Designing a minibinder against a putative monooxygenase from Pseudovibrio

A tyrosine on one of the target's strands was the landmark of this site, offering a broad ring for packing and a hydroxyl for hydrogen bonding. The target was a putative monooxygenase from Pseudovibrio, possibly a single domain of it, and the binder was a 93-residue minibinder. All structures and binding outcomes described here were computed rather than measured.

Target sequence: MKLISIEAKFHLNDVARAQKIFETQALDVRRLDGCESYDLYSSNNGAIVILQHWKSQEAFDVYRGSEFFTLLGKHLKPMMIEPPKTTIAEVDHSEH

Starting binder: GKLKKKKPHVLILKPPGGFRYTYFFERDLNGNERLEIIMVADPNVKEKEVKKIVKEVRQILKEAKDEEEILKKLEEIEKKNGVSFFYKLRRLQ

Predicted starting complex, target first:
């Protein structure tokens, strides 16, 4: 299981718009083969995290090559205060 | 963890360049809404300290009256500790 975390920073006034842009296509992305979850979490300071679980690297690569990925970047990147930070990680077993 | 579970979930992340403890929490609010919470620890925060903070968060989520109290108390934890909180409000219908 692959976890993809994308940290992005926006001006506070842009957060609601970023959320709306993300949600416009989120249902369609969640229907892609191998997508286990696709969610946006926000904070009080304009930072957000887009958190995604993919069954495999191959499934994530299909999404990364899709128009969903391209259009999301096209709409969100111009509003970001700085380049986004992407982390790709393996999901470890949960411990008590 | 299943989405229909109401208890906090634990997820440990191993991103490139460090070990960052990440915990999931949730609290049902006034019937139809669920507050979903991610806590991300800074790379230098020790596991023992993270577990102590997790216990505080769980207690807050158990005792708090509403969303406003939760957000205020979690901000106080952020100011004193090397953790960051991120939120999502989900409608349960």
């Amino acid at each position: 299981m692959k976890l993809i975390s994308i940290e992005a920073k926006f001006h506070l006034n842009d957060v609601a718009r970023a959320q709306k842009i993300f949600e416009t296509q989120a249902l369609d992305v969640r229907r892609l083969d191998g997508c286990e979850s696709y969610d946006l979490y926000s904070s009080n300071n304009g930072a957000i995290v887009i958190l995604q679980h993919w069954k495999s690297q191959e499934a994530f690569d299909v999404y990364r090559g899709s128009e969903f990925f391209t259009l999301l970047g096209k709409h969100l990147k111009p509003m970001m205060i700085e380049p986004p930070k992407t982390t790709i990680a393996e999901v470890d077993h949960s411990e008590h | 963890g299943k989405l229909k579970k109401k208890k906090p979930h634990v997820l440990i992340l191993k991103p490139p360049g460090g070990f960052r403890y990440t915990y999931f929490f949730e609290r049902d609010l006034n019937g139809n809404e669920r507050l979903e919470i991610i806590m991300v620890a800074d790379p230098n925060v020790k596991e023992k300290e993270v577990k102590k903070i997790v216990k505080e968060v769980r207690q807050i989520l158990k005792e708090a009256k509403d969303e406003e109290e939760i957000l205020k108390k979690l901000e106080e934890i952020e100011k004193k500790n090397g953790v960051s909180f991120f939120y999502k409000l989900r409608r349960l219908q």

That tyrosine was Y41. In the starting model, binder I38, F86 and K88 all rested against it, while binder Y87 made a backbone hydrogen bond with neighbouring target S42. Binder L11, L13, P15 and F24 met target V91, L3, T87 and L51, respectively. Salt bridges joined binder R20 to target E7 and binder K88 to target D39. Each step made one mutation in the best design so far and was compared with that design.

Step 1. The mutation was K to L at position 51, in the binder's first helix. The variant was predicted to bind about as strongly as the starting design. Neither the charged lysine nor the nonpolar leucine kept up any contact with the target, so the change in chemistry had no partner to act on. K51 was retained.

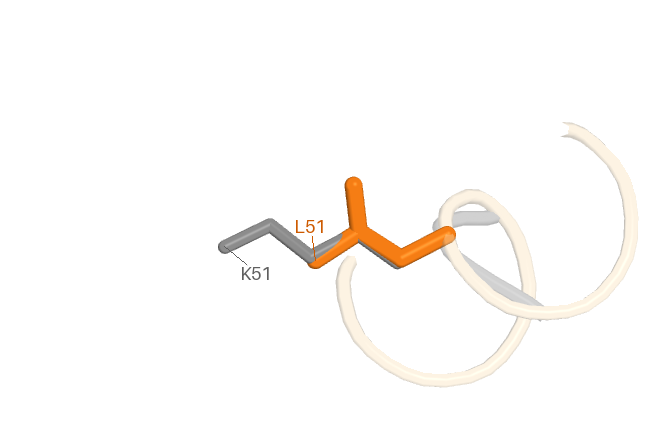
K to L at position 51, with the old binder laid onto the new pose and no target residue near enough to draw; close-ups show the old side chain in gray, the new in orange and target residues in blue. Dashes in these pictures mark polar contacts in a single prediction; the description keeps to bonds found in a majority of the models.

Step 2. With Y to F at position 87, in the binder's fourth strand, the modelled interaction with the target was essentially unaffected. Both residues hydrogen-bonded to target S42, backbone to backbone. Such a bond makes no use of the tyrosine hydroxyl, which probably explained why the hydroxyl was dispensable. Binder I38 picked up a contact with target L51, to no evident benefit, and Y87 stayed.

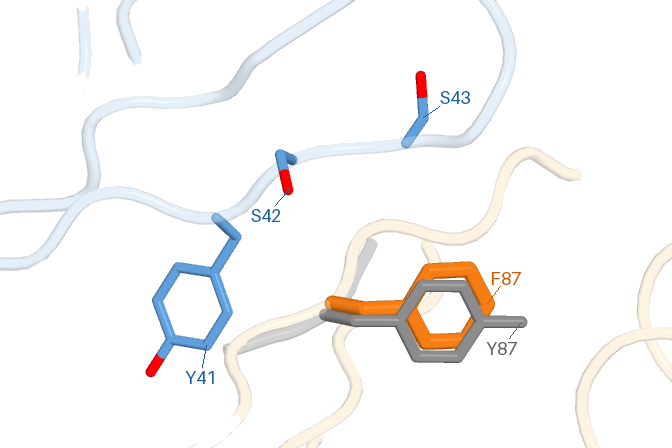
Y to F at position 87, with target Y41, S42 and S43.

Step 3. For F to W at position 86, also in the fourth strand, the predicted interface was far worse than that of the best design so far. The phenylalanine had nestled among target Y41, S42, S43, A47, I48 and V49. Tryptophan kept most of these neighbours but lost Y41 and reached target E7, while the salt bridge from binder R20 to E7 disappeared. The larger double ring apparently could not sit as phenylalanine had, and may have disturbed the region around E7. The mutation was dropped.

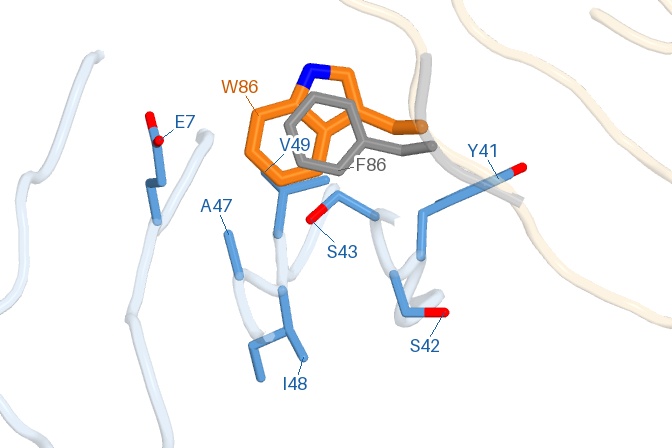
F to W at position 86, with target E7, Y41, S42, S43, A47, I48 and V49.

Step 4. Changing F to E at position 86 was predicted to leave the binder holding the target far less tightly. The variant could not be placed reliably on the target, so there were no new contacts to interpret. A carboxylate is costly to take out of water, and the largely nonpolar surroundings of F86 presumably offered little in return. Together with the tryptophan result, this suggested a need for both hydrophobic character and a suitable size. F86 was kept.

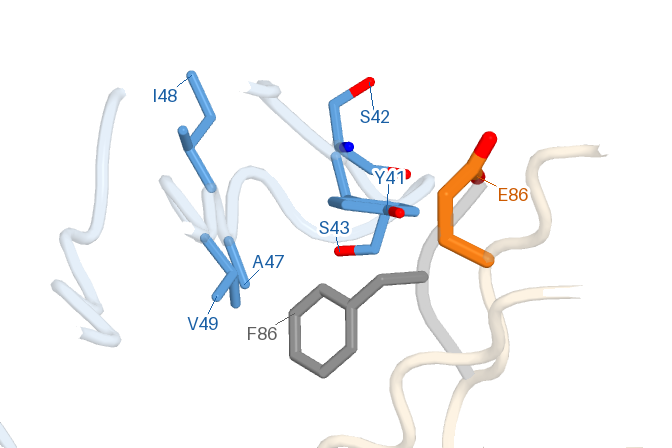
F to E at position 86, with target Y41, S42, S43, A47, I48 and V49.

Step 5. The variant with F to L at position 85 was expected to bind about as strongly as the best design so far. Phenylalanine and leucine alike only brushed target S42 and S43, although the binder's pose shifted. Consecutive side chains on a strand point to opposite faces, which may explain why this position tolerated a change when its neighbour had not. The mutation was not carried forward.

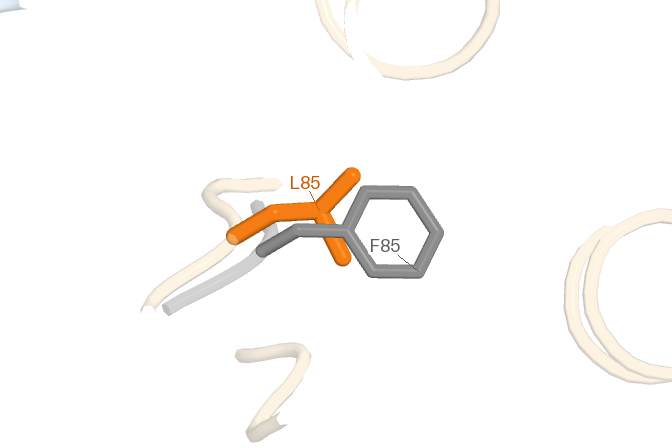
F to L at position 85, with no target residue near enough to draw.

Step 6. With P to L at position 15, in a binder loop, the modelled interaction with the target was favoured. Proline had rested on target T87, whereas leucine only grazed it, so the direct contact did not explain the gain. The pose shifted, however, and binder I38 now reached target V49 as well as Y41. Removing proline's constraint on the backbone may have let the binder settle more comfortably against the target's strands. This variant became the best design so far, and later steps carried L15.

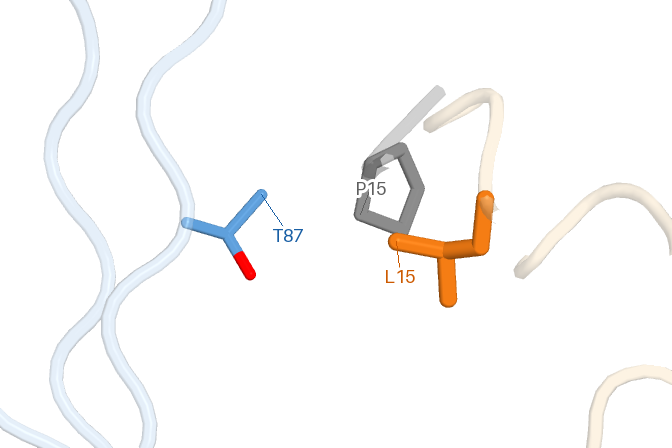
P to L at position 15, with target T87 and the old binder laid onto the new pose.

Step 7. For L to Y at position 13, in the binder's first strand, the computed interface was about equal to that of the best design so far. Leucine had lain against target L3. Tyrosine kept that contact and extended to target T87, with a shift in pose. There seemed to be room here for an aromatic ring, but no reward for its extra reach. L13 remained.

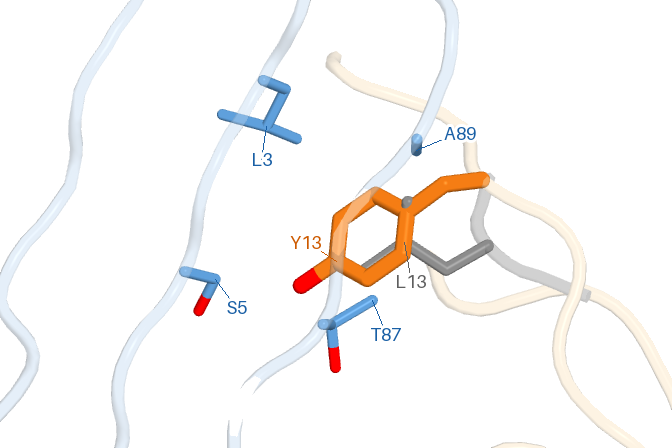
L to Y at position 13, with target L3, S5, T87 and A89.

Step 8. Changing E to A at position 75, in the binder's second helix, was predicted to leave binding just about as tight. Glutamate had leaned on target loop residue N44 and hydrogen-bonded to it. Alanine could make no such side-chain bond and scarcely reached N44. The bond was probably worth little, as is common where water can satisfy the same polar groups. E75 was retained.

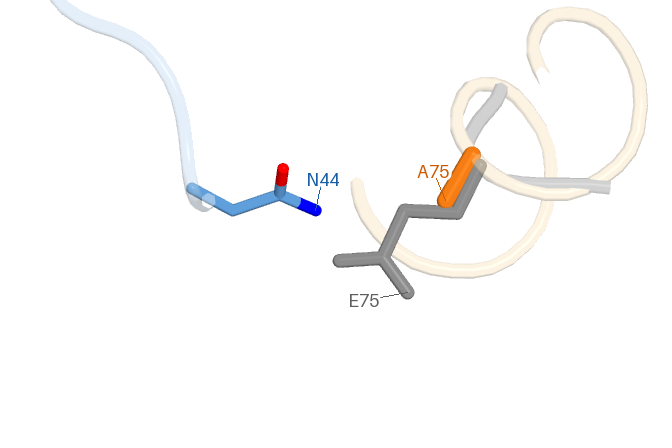
E to A at position 75, with target N44.

Step 9. The variant with E to D at position 75 was expected to bind with much the same strength. Aspartate preserved the negative charge on a side chain one carbon shorter, and it had no lasting contact with the target. Losing both the hydrogen bond and the packing against target N44 thus carried no evident cost. The best design so far was unchanged.

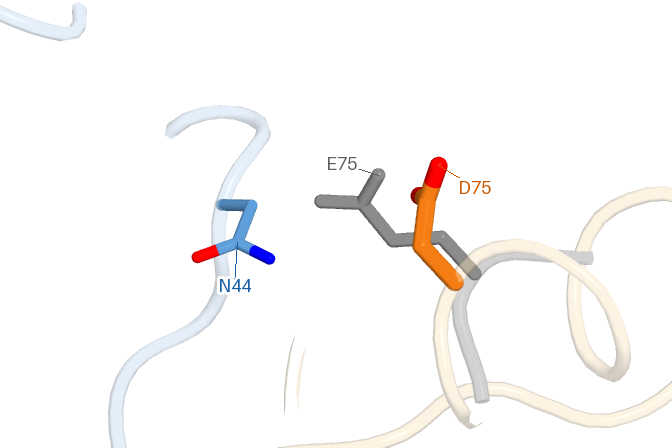
E to D at position 75, with target N44.

Step 10. With G to R at position 1, the binder's N-terminus, the modelled interaction was largely unaffected. The pose moved, but arginine, like glycine, formed no persistent contact with the target. A long, charged side chain on a chain end probably just stayed in solvent. G1 was kept.

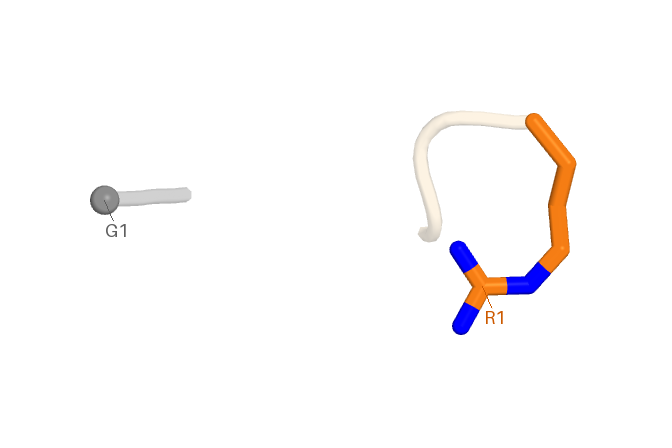
G to R at position 1, with the old binder laid onto the new pose and no target residue near enough to draw.

Step 11. For E to Q at position 75, the predicted interface roughly matched that of the best design so far. Glutamine kept glutamate's length without its charge, yet it lost the hydrogen bond and only skimmed target N44. Elsewhere, binder L13 gained a contact with target T87. With alanine, aspartate and glutamine all tolerated, neither charge nor length appeared important at this position. E75 again stayed.

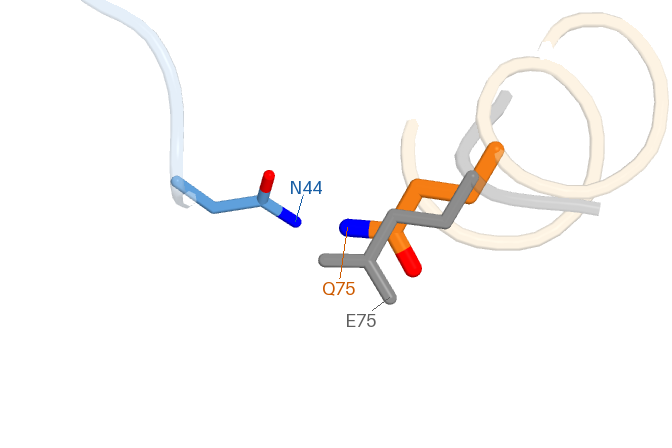
E to Q at position 75, with target N44.

Step 12. Changing I to A at position 38, in the binder's third strand, was predicted to leave the binder holding the target less tightly. Isoleucine had spanned target Y41 and V49, while alanine reached only Y41. The pose shifted, binder F86 lost touch with target S43, and binder L13 gained target A89. A lone methyl group probably left this hydrophobic patch underfilled, and the new contact elsewhere did not make up for it. The mutation was discarded.

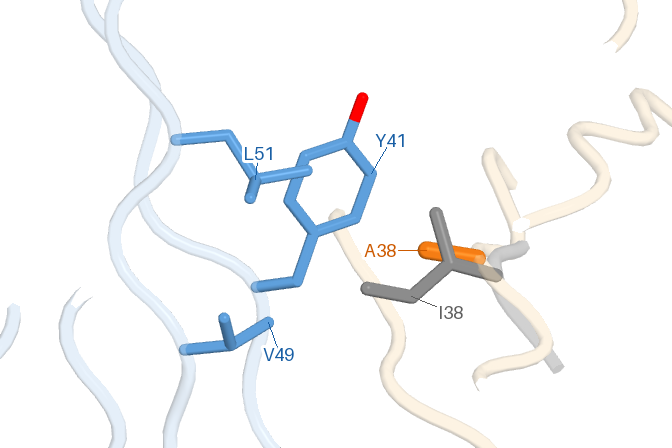
I to A at position 38, with target Y41, V49 and L51.

Step 13. The variant with R to S at position 20, in the binder's second strand, was expected to bind about as strongly as the best design so far. Arginine had formed a salt bridge with target E7, whereas serine made no stable target contact, and the pose shifted. The bridge evidently contributed little on balance, perhaps because charged groups give up favourable hydration in order to pair. This also suggested that its loss was not the main cause of the large drop in step 3. R20 was retained.

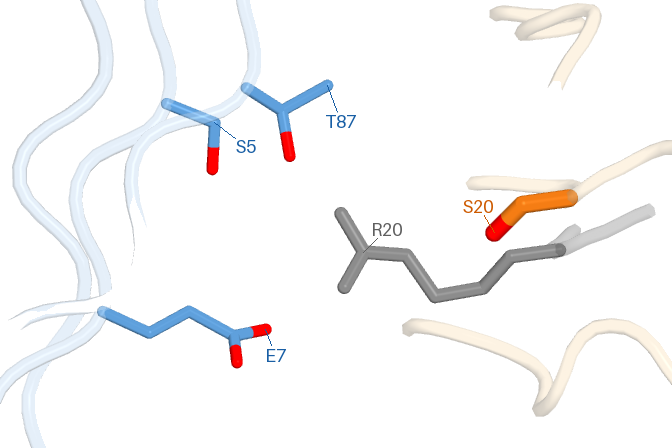
R to S at position 20, with target S5, E7 and T87.

Step 14. With K to E at position 5, in the loop at the start of the binder, the computed interaction was essentially unaffected. Neither residue engaged the target consistently. Even a full reversal of charge therefore seemed to matter little in this lysine-rich stretch. K5 remained.

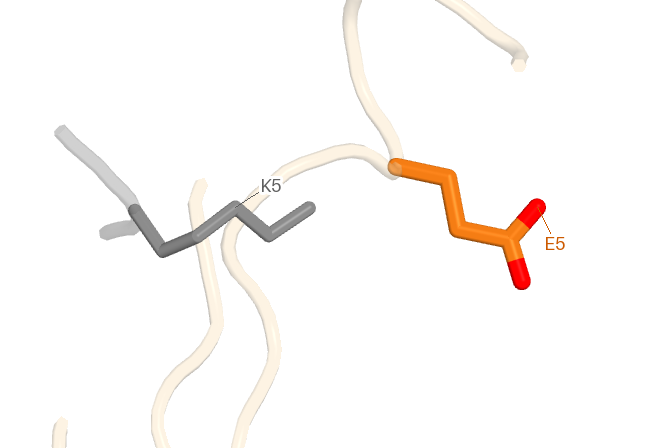
K to E at position 5, with the old binder laid onto the new pose and no target residue near enough to draw.

Step 15. For I to V at position 38, the predicted interface was about as good as that of the best design so far. Valine kept the contact with target Y41 and exchanged target V49 for L51. Like isoleucine, it is nonpolar and branched at the beta carbon, which suits a strand. Set beside the alanine result, this suggested that V49 itself was not essential, provided the side chain had enough bulk to cover Y41 and a nearby aliphatic residue. I38 was kept.

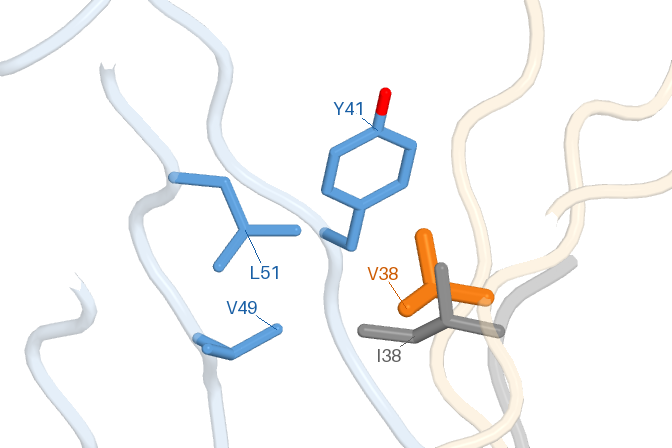
I to V at position 38, with target Y41, V49 and L51.

Step 16. Changing G to Q at position 1 left predicted binding just about as tight. Glutamine can donate and accept hydrogen bonds, but it found no regular partner on the target, any more than glycine or arginine had. The terminus appeared to add little to the interface, and G1 stayed.

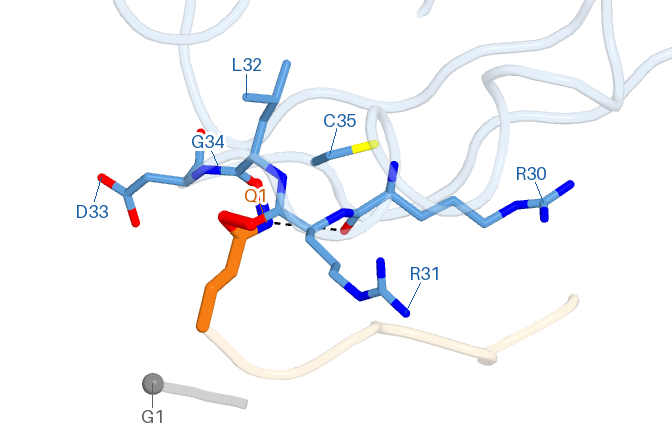
G to Q at position 1, with target R30, R31, L32, D33, G34 and C35 and the old binder laid onto the new pose.

Step 17. The variant with L to W at position 11, in the binder's first strand, was expected to bind about as strongly as the best design so far. By this stage leucine rested on target L3. Tryptophan covered target L3, H53 and V91 and hydrogen-bonded to H53. In addition, binder L13 reached target T87, and binder E36 formed a hydrogen bond with target Y41. The contacts did not explain why so fuller-looking an interface brought no gain, a reminder that more contact need not mean a better fit. L11 was retained.

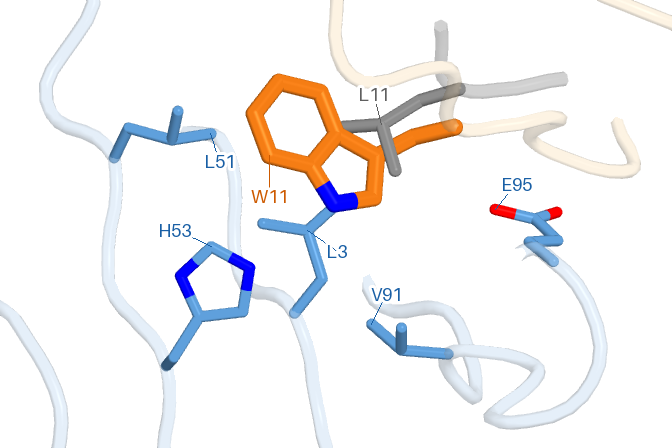
L to W at position 11, with target L3, L51, H53, V91 and E95.

Step 18. With K to S at position 7, in the binder's opening loop, the modelled interaction was largely unaffected. Neither the long, positive lysine nor the small, neutral serine held a contact with the target. As at position 5, the charge seemed to play little part in recognition. The mutation was not adopted.

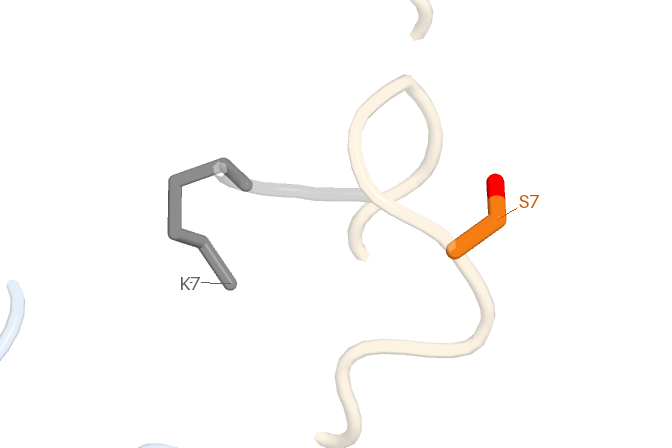
K to S at position 7, with the old binder laid onto the new pose and no target residue near enough to draw.

Step 19. For K to A at position 88, in the binder's fourth strand, the predicted interface was better than that of the best design so far. Lysine had lain against target Y41 and formed a salt bridge with target D39, but its positive charge also sat close to target R30. Alanine kept the Y41 contact, and binder R90 took over the bridge to D39. Since R90 was itself near R30, relief of repulsion was unlikely to be the whole explanation. A small side chain may have eased crowding beside Y41 while letting arginine pair with D39. The mutation was kept.

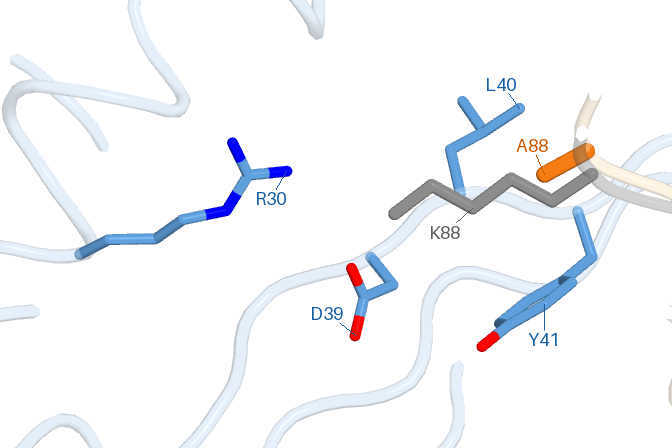
K to A at position 88, with target R30, D39, L40 and Y41.

The best design overall carried two mutations, P to L at position 15 and K to A at position 88. It was predicted to bind far better than the starting design, and its interface was modelled with confidence.

Final binder: GKLKKKKPHVLILKLPGGFRYTYFFERDLNGNERLEIIMVADPNVKEKEVKKIVKEVRQILKEAKDEEEILKKLEEIEKKNGVSFFYALRRLQ

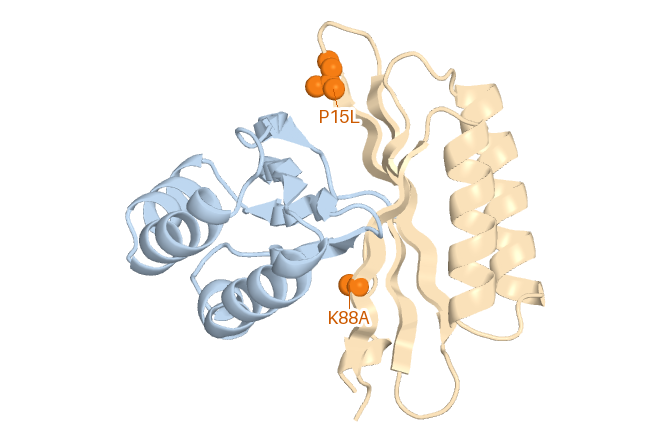
The whole final complex, with the target in pale blue, the binder in pale orange and the side chains that differ from the start as orange spheres.

Taken together, the predictions favoured a binder built around the patch at target Y41 and V49. Binder position 86 called for phenylalanine, with both the bulkier tryptophan and the charged glutamate to be avoided. Position 38 needed a branched hydrophobic residue, isoleucine or valine, and alanine appeared too small. Position 87 supplied a backbone hydrogen bond to target S42 with either tyrosine or phenylalanine. At position 88, alanine was preferred to lysine, leaving binder R90 to pair with target D39. In the loop at position 15, leucine was preferred to proline, possibly for the backbone freedom it allowed.

Around this core, binder L11 and L13 covered target L3, and larger aromatic residues there offered no predicted advantage. Binder F24 on target L51 and binder P8 on target H93 also belonged to the final interface, but were never varied. The polar links to target E7 and N44 each appeared optional, and mutations away from the interface changed little. What the predictions favoured most was well-sized nonpolar packing around Y41, with charge and excess bulk kept out of the place occupied by F86.